Researcher: The surface this nanobody covers is made of helices and a neighbouring strand on a RelE/ParE family toxin, from a type II toxin-antitoxin system of a Flavobacteriales bacterium.

The target is: MTLEVSTSARQRLLGIWKRIRDGSSVERAEKVEERLLLRANELLAEPLKGPPEPHLAELNEGHRFLLLGRYKIIYRIIGEVIHITDFFDTKQHPSRMRG

The starting nanobody is: QVQLVESGGGLAQAGGSLRLSCAASGRTSGIKAMAWFRQPPGKEREFVAAGYVKRNITYYADSVKGRFTISRDNAKNTVYLQMNSLKPEDTAVYYCAASRHWAGLPLDENNYWGQGTQVTVSS

Modelled complex:
């Protein structure tokens, strides 16, 4: 299996990084970014680890999530590829979540 | 302090394949991601693919998904781009880039660029 980050998820991760850099430091931003990617990497060994994401259930596309602190890592599995669709900040309204 | 050297470009026919290589040397500590960009004739440089150093995480531009594969040899500090099912639209100068940020690969935040290698795909 391989793990692929969508364009939308990459943009969200960059936004998280920039917000933390501006509010704290580059070093803190890089640490949070690294932890998010390490958490996502666990899916390569355990792709069904995350439970179904209820806020995206209406799409019926099999979205699941992992938690890391205040963030959800939103993903779905298509064939042999794990697609990361969002790095969602749970302080945001769930309607902003990307599938 | 980091040098990136591309190789493997050339001429291919539509439907053919090429494999690009990018070797990183110098002070490579702190590089978090390596990527491929391309500049088609008369167009702006555009993102192609990226991979995270020491992780099996990749992402691709929509235009190349399913045709191109990025991979890495960590022992050689080398990233590859396997380009299959080539189209004339893939004709461009391909650039290797390296970044100190995991997700921050906008063009203005990449720290290092290679010289580029020409890929030409004839119909």
């Amino acid at each position: 299996m391989t793990l692929e980050v969508s364009t939308s998820a990459r943009q969200r991760l960059l936004g998280i990084w920039k917000r933390i850099r501006d509010g704290s430091s580059v070093e803190r931003a890089e640490k949070v970014e690294e932890r998010l990617l390490l958490r996502a990497n666990e899916l390569l060994a355990e792709p069904l680890k995350g439970p179904p994401e209820p806020h995206l259930a209406e799409l019926n596309e099999g979205h699941r999530f992992l938690l890391l602190g205040r963030y959800k890592i939103i993903y779905r599995i298509i064939g042999e590829v794990i697609h990361i669709t969002d790095f969602f900040d749970t302080k945001q309204h769930p309607s902003r979540m990307r599938g | 302090q980091v040098q990136l050297v591309e190789s493997g470009g050339g001429l291919a026919q539509a439907g053919g394949s090429l494999r690009l290589s990018c070797a990183a040397s110098g002070r490579t500590s702190g590089i978090k991601a390596m990527a491929w960009f391309r500049q088609p004739p008369g167009k702006e440089r555009e993102f192609v693919a990226a991979g995270y150093v020491k992780r099996n995480i990749t992402y691709y531009a929509d235009s190349v998904k399913g045709r191109f594969t990025i991979s890495r040899d960590n022992a050689k500090n080398t990233v590859y781009l396997q380009m299959n099912s080539l189209k004339p639209e893939d004709t461009a100068v391909y650039y290797c880039a390296a970044s100190r940020h995991w997700a921050g690969l906008p063009l203005d935040e990449n720290n290092y660029w290679g010289q580029g290698t020409q890929v030409t795909v004839s119909s």

How do they meet?

Modeller: With each chain numbered sequentially, the binder's CDR2 loop pairs its backbone with target Leu3 and Val5 and covers Leu37, while CDR3 reaches target Trp17 and the acidic Glu30, Glu33 and Glu34. Every structure and binding outcome here is computed by a predictive model, not measured.

Researcher: The first trial swaps binder asparagine 56 to tyrosine, threonine 58 to isoleucine and tyrosine 59 to arginine. What happens?

Modeller: Asn56 grazes target Leu3, Asn41 and Leu44, Thr58 makes the strand pairing, and Tyr59 rests on target Val5 and Arg10. Predicted binding is reduced. No reliable pose emerges, though Arg59 might repel target Arg10.

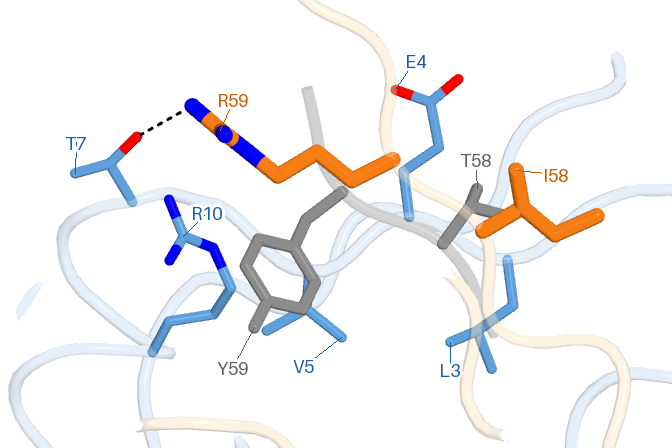
Tyrosine 59 to arginine and threonine 58 to isoleucine, with old side chains gray, new ones orange, and target residues including Val5 and Arg10 blue. Throughout, dashed lines are the polar contacts of just the one model drawn; the text counts only contacts that most of the models share.

Researcher: And tyrosine 59 to proline, alanine 103 to glutamine and glycine 104 to leucine?

Modeller: Tyr59 covers target Val5, Ala103's backbone hydrogen-bonds to target Glu33, and Gly104 skims target Arg10, Leu14 and Glu33. The variant underperforms in silico. Its placement is uncertain, but proline may distort the paired strand.

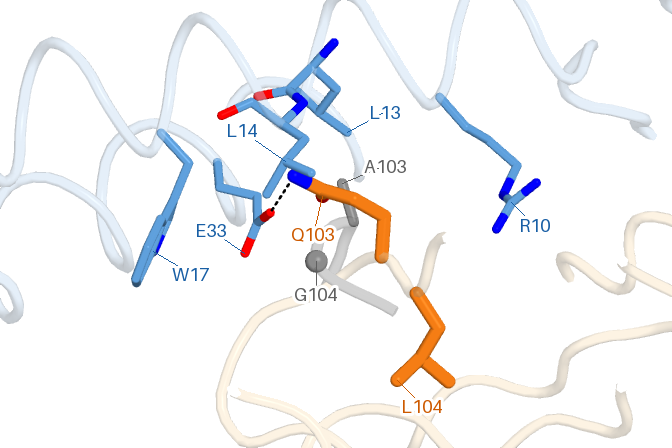
Alanine 103 to glutamine and glycine 104 to leucine, near target Leu14 and Glu33.

Researcher: What about isoleucine 57 to glutamine, arginine 100 to lysine and alanine 103 to glycine?

Modeller: Ile57 sits against target Leu3 and Leu37, Arg100 brushes target Glu30, and Ala103 bonds to target Glu33. This is computed to be unfavorable. Without a dependable pose, I can only suspect that polar glutamine suits those leucines poorly.

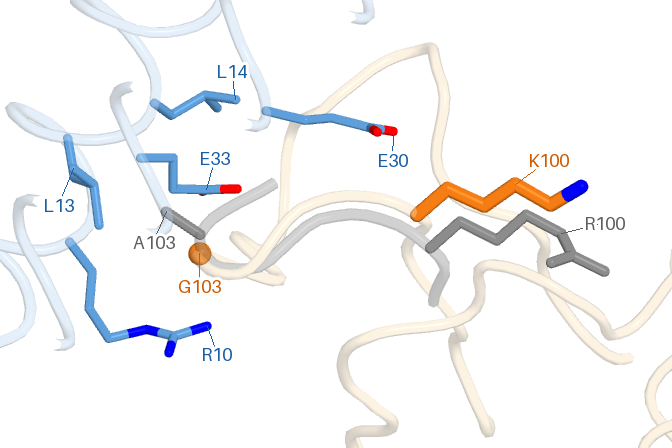
Alanine 103 to glycine and arginine 100 to lysine, near target Glu30 and Glu33.

Researcher: Tyrosine 59 to aspartate, arginine 100 to aspartate and glycine 104 to leucine?

Modeller: Of these, only Tyr59 makes substantial contact, with target Val5 and Arg10. Predicted binding is reduced. The complex is unresolved, but aspartates might sit badly near target Glu4 and Glu30.

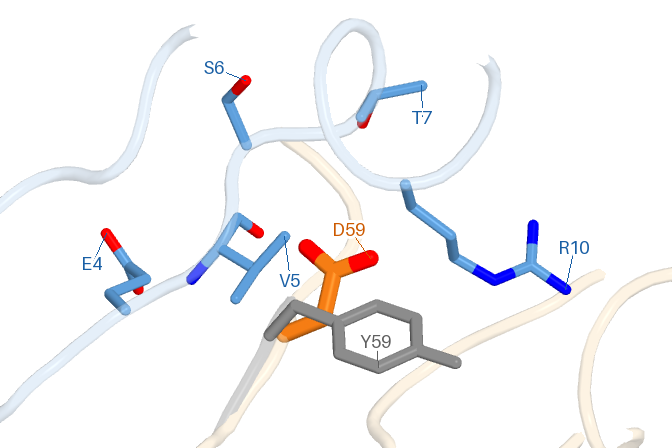
Tyrosine 59 to aspartate, overlaid on the earlier pose beside target Glu4, Val5 and Arg10.

Researcher: Tyrosine 59 to lysine, glycine 104 to leucine and proline 106 to asparagine?

Modeller: Tyr59 leans on target Arg10, which Gly104 and Pro106 only graze. In silico, this underperforms the starting design, with no trustworthy pose. Losing the tyrosine ring could be a cost common to the swaps at 59, though none is tested alone.

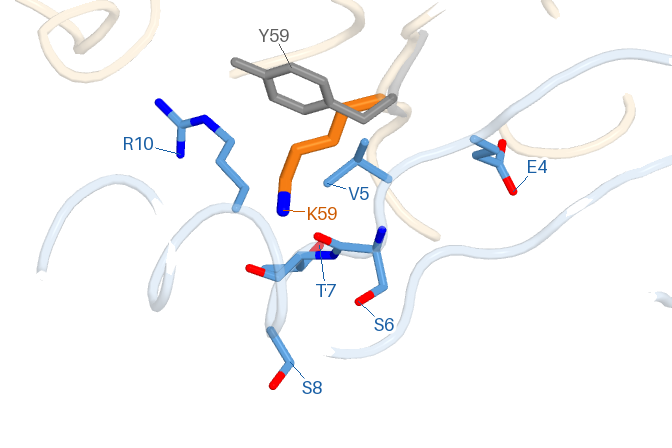
Tyrosine 59 to lysine, overlaid on the earlier pose beside target Val5 and Arg10.

Researcher: How about arginine 55 to phenylalanine, threonine 58 to serine and arginine 100 to tyrosine?

Modeller: Arg55 lies on target Leu38 and Asn41, Thr58 pairs with the strand, and Arg100 brushes target Glu30. Predicted binding is greatly improved, and this becomes the working design.

Phe55 keeps the old contacts and adds target Leu37, while Ser58 preserves the pairing and Tyr100 stays peripheral. Binder Lys54 gains a salt bridge to target Glu34, and binder Asn56 and Trp102 gain backbone hydrogen bonds to target Asn41 and Glu30, respectively. CDR3's backbone bonds to target Glu33 disappear. An aromatic ring probably suits the leucine patch better than a charge does, but the credit cannot be separated among the swaps.

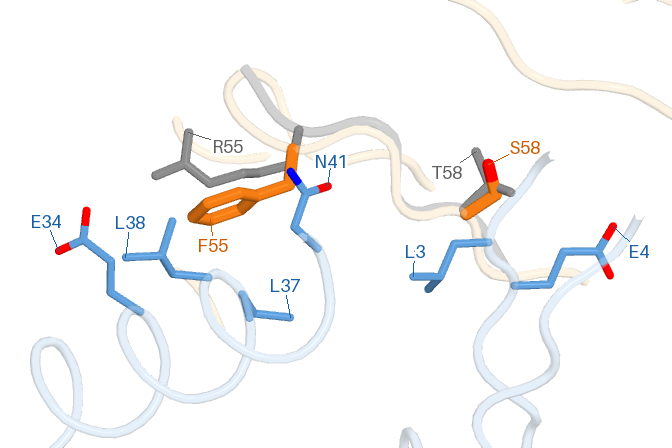
Arginine 55 to phenylalanine and threonine 58 to serine, near target Leu3, Leu37 and Leu38.

Researcher: From there, phenylalanine 55 to asparagine, isoleucine 57 to phenylalanine and tyrosine 59 to histidine?

Modeller: Phe55 and Ile57 share target Leu37 and Asn41, and Tyr59 covers target Val5 and Arg10. The result is computed to be strongly unfavorable. No clear pose remains, but Asn55 may uncover the leucines while Phe57 crowds its site.

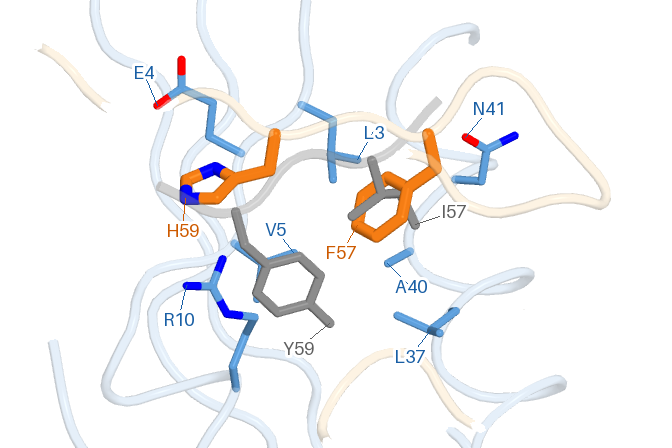
Isoleucine 57 to phenylalanine and tyrosine 59 to histidine, near target Leu3, Arg10 and Leu37.

Researcher: Isoleucine 57 to valine, serine 58 to aspartate and leucine 107 to isoleucine?

Modeller: Ile57 touches target Leu3, Leu37 and Asn41, Ser58 holds the strand, and Leu107 meets target Leu14. Predicted binding is sharply reduced. Asp58 keeps the pairing and Val57 trades target Asn41 for Val5, but Ile107 makes no lasting contact, and binder Trp102 loses target Leu37 and its bond to Glu30. Side-chain shape may matter even among similar hydrophobic residues.

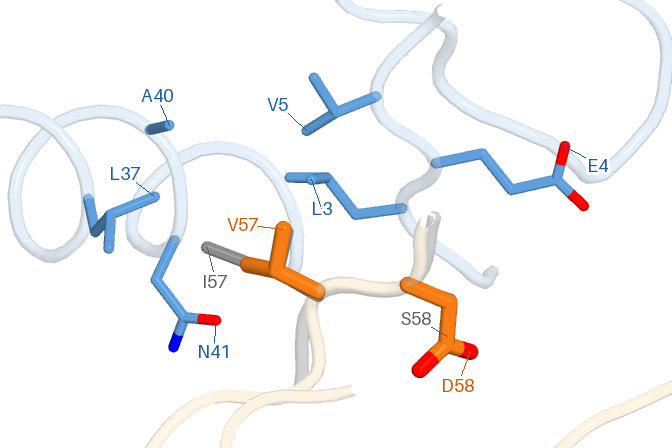
Isoleucine 57 to valine and serine 58 to aspartate, near target Leu3, Glu4 and Val5.

Researcher: What of tyrosine 52 to phenylalanine, asparagine 56 to leucine and isoleucine 57 to valine?

Modeller: Tyr52 rests on target Leu37, Asn56 engages target Asn41 and Leu44, and Ile57 spans strand and helix. This underperforms by a wide margin in silico. Phe52 keeps its contact, but Leu56 retains only Leu44 and Val57 only target Leu3. CDR3 gains backbone bonds to target Glu33 and Arg10 while losing that to Glu30. A looser CDR2 hold on the helix is a plausible cause.

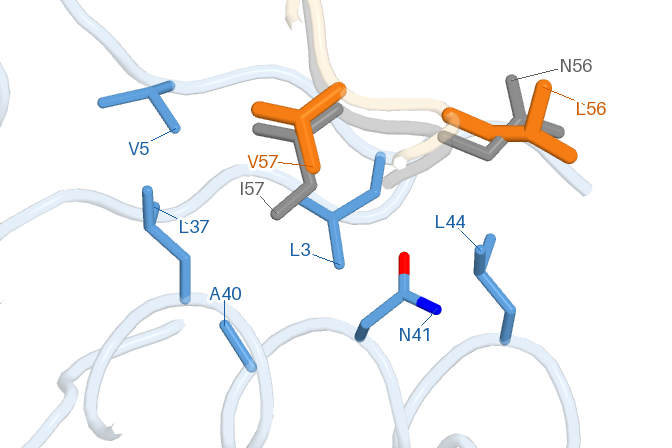
Isoleucine 57 to valine and asparagine 56 to leucine, near target Leu3, Asn41 and Leu44.

Researcher: Asparagine 56 to aspartate, isoleucine 57 to valine and tryptophan 102 to phenylalanine?

Modeller: Asn56 and Ile57 sit as before, and Trp102 stretches across target Glu30, Glu33, Glu34 and Leu37. Predicted binding is reduced. Asp56 preserves its contacts, but Val57 reaches only target Leu3, and Phe102 only Glu33 and Glu34. Binder Ala103 regains its bond to Glu33, while binder Leu107 leaves target Leu14. The smaller side chains probably cover too little.

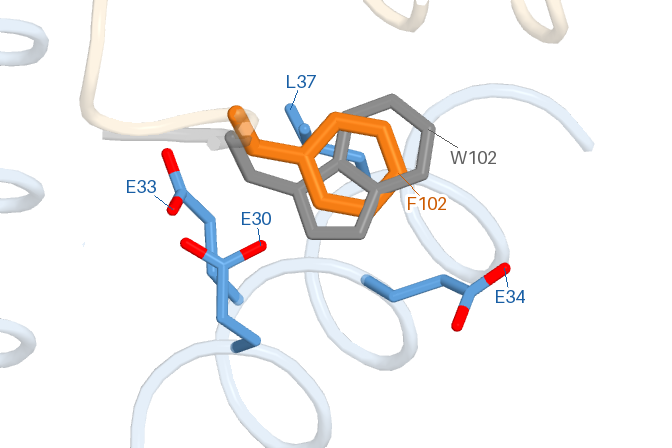
Tryptophan 102 to phenylalanine, beside target Glu30, Glu33, Glu34 and Leu37.

Researcher: And tyrosine 52 to phenylalanine, isoleucine 57 to serine and proline 106 to asparagine?

Modeller: Tyr52 and Ile57 both contact target Leu37, and Pro106 skims target Arg10 and Leu14. The combination is computed to be very unfavorable. It cannot be placed reliably, though serine seems too small and polar to replace isoleucine.

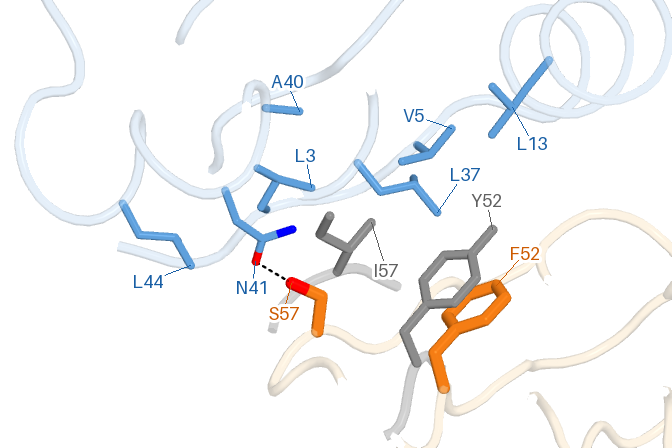
Isoleucine 57 to serine and tyrosine 52 to phenylalanine, near target Leu3 and Leu37.

Researcher: Lysine 54 to arginine, histidine 101 to arginine and alanine 103 to serine?

Modeller: Lys54 forms a salt bridge with target Glu34, His101 hydrogen-bonds to target Glu30, and Ala103 lies against target Trp17. This outperforms the working design in silico and replaces it.

Arg54 keeps the bridge, Arg101 rests on target Val26 and Glu30 without the hydrogen bond, and Ser103 stays on Trp17 while bonding to target Glu33. Binder Lys32 gains a salt bridge to Glu30, and binder Leu107 reaches Trp17. Together, the swaps appear to match the acidic helix better.

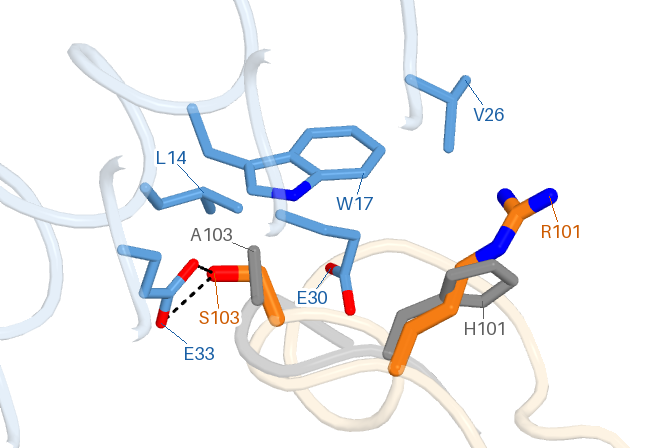
Alanine 103 to serine and histidine 101 to arginine, near target Trp17, Val26, Glu30 and Glu33.

Researcher: Then arginine 101 to asparagine, serine 103 to lysine and proline 106 to leucine?

Modeller: Arg101 and Ser103 hold those contacts, and Pro106 now sits on target Leu14. Predicted binding is greatly reduced. Asn101 scarcely reaches target Glu30, Lys103 touches target Leu14 and Trp17 without bonding to Glu33, and Leu106 shifts to target Arg10. Binder Ile57 and Leu107 lose target Asn41 and Trp17, respectively. Positive charge may help only where it can reach an acid.

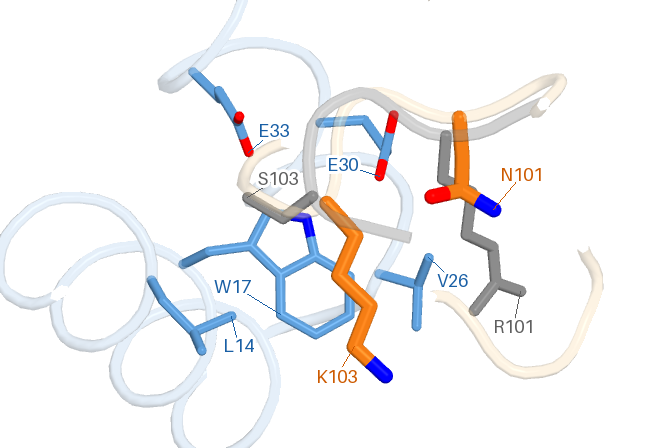
Serine 103 to lysine and arginine 101 to asparagine, near target Trp17, Glu30 and Glu33.

Researcher: Phenylalanine 55 to arginine, serine 58 to histidine and tyrosine 59 to tryptophan?

Modeller: Phe55 covers target Leu37, Leu38 and Asn41, while Ser58 and Tyr59 line the strand. The variant underperforms heavily in silico. His58 and Trp59 keep their partners, but Arg55 gives up Leu37. Binder Lys32 and Arg54 lose their salt bridges and Asn56 its backbone bond, although binder Arg101 gains a bridge to target Glu30 and Ser103 a backbone bond to target Glu33. That fits a hydrophobic preference at 55 without proving it.

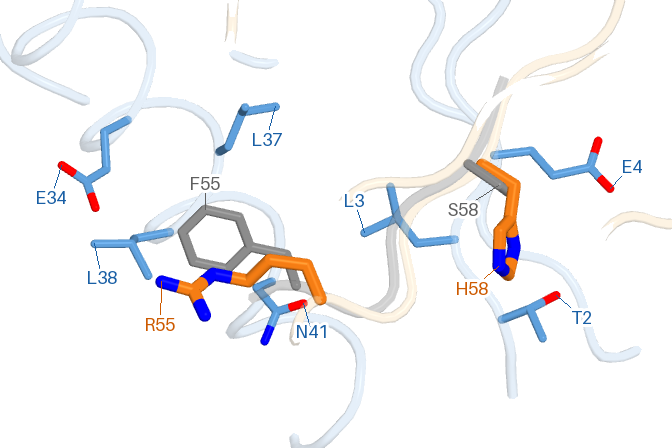
Phenylalanine 55 to arginine and serine 58 to histidine, near target Leu3, Leu37 and Leu38.

Researcher: What about phenylalanine 55 to asparagine, asparagine 56 to phenylalanine and serine 58 to alanine?

Modeller: Phe55 covers the leucine patch, Asn56 bonds to target Asn41, and Ser58 pairs with the strand. This is computed to be highly unfavorable. With no credible pose, I can only infer that a ring at 56 does not replace one at 55.

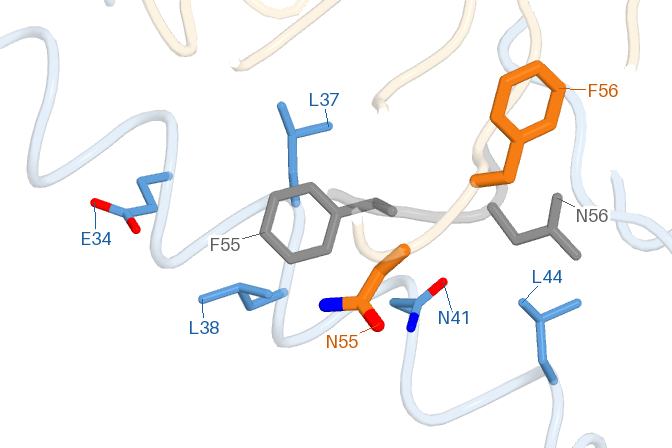
Phenylalanine 55 to asparagine and asparagine 56 to phenylalanine, near target Leu38, Asn41 and Leu44.

Researcher: Isoleucine 57 to leucine, serine 58 to alanine and leucine 107 to proline?

Modeller: Ile57 touches target Leu3, Leu37 and Asn41, Ser58 holds the strand, and Leu107 covers target Leu14 and Trp17. Predicted binding is steeply reduced. Ala58 still pairs, but Leu57 touches only target Leu3 and Val5, and Pro107 has no stable contact. Binder Trp102 loses Leu37, and binder Ser103 bonds to target Glu33 through its backbone instead. Lost packing on the helices is the likely cost.

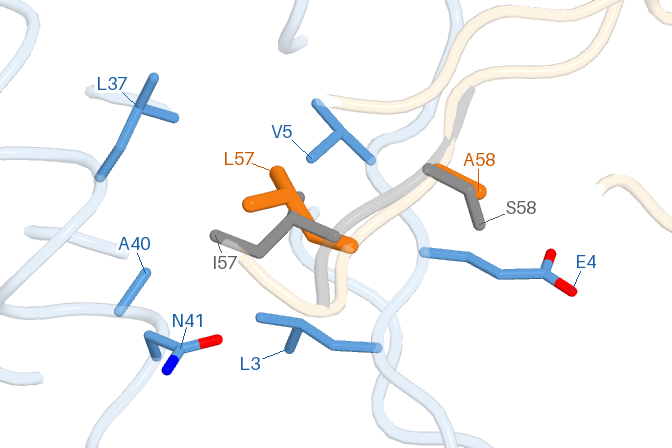
Isoleucine 57 to leucine and serine 58 to alanine, near target Leu3, Val5 and Leu37.

Researcher: Which design is best overall?

Modeller: The one from the twelfth trial, carrying Arg54, Phe55, Ser58, Tyr100, Arg101 and Ser103. Its interface is confidently modelled, and it far outperforms the start in silico.

Its sequence is: QVQLVESGGGLAQAGGSLRLSCAASGRTSGIKAMAWFRQPPGKEREFVAAGYVRFNISYYADSVKGRFTISRDNAKNTVYLQMNSLKPEDTAVYYCAASYRWSGLPLDENNYWGQGTQVTVSS

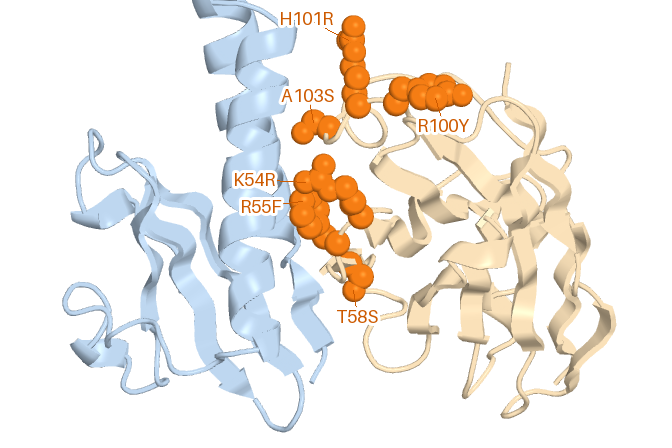
The final complex, with the target pale blue, the binder pale orange and side chains that differ from the start as orange spheres.

Researcher: So what does this target want from a binder?

Modeller: The swaps come in groups, so preferences at single positions are inferences. In CDR2, the predictions favor hydrophobic Phe55 over target Leu37 and Leu38, Asn56 bonded to target Asn41, and Ile57 spanning strand and helix. Small Ser58 pairs its backbone with the strand, beside aromatic Tyr59.

Along the target's acidic helix, they favor positive binder residues at 32, 54 and 101, the broad ring of Trp102 and a small hydrogen-bond donor at 103. Binder Pro106 and Leu107 supply nonpolar cover for target Leu14 and Trp17.

They disfavor designs that put a polar residue at 55, replace Ile57 or Tyr59, shrink Trp102 or reshape Leu107, even when the swap looks conservative.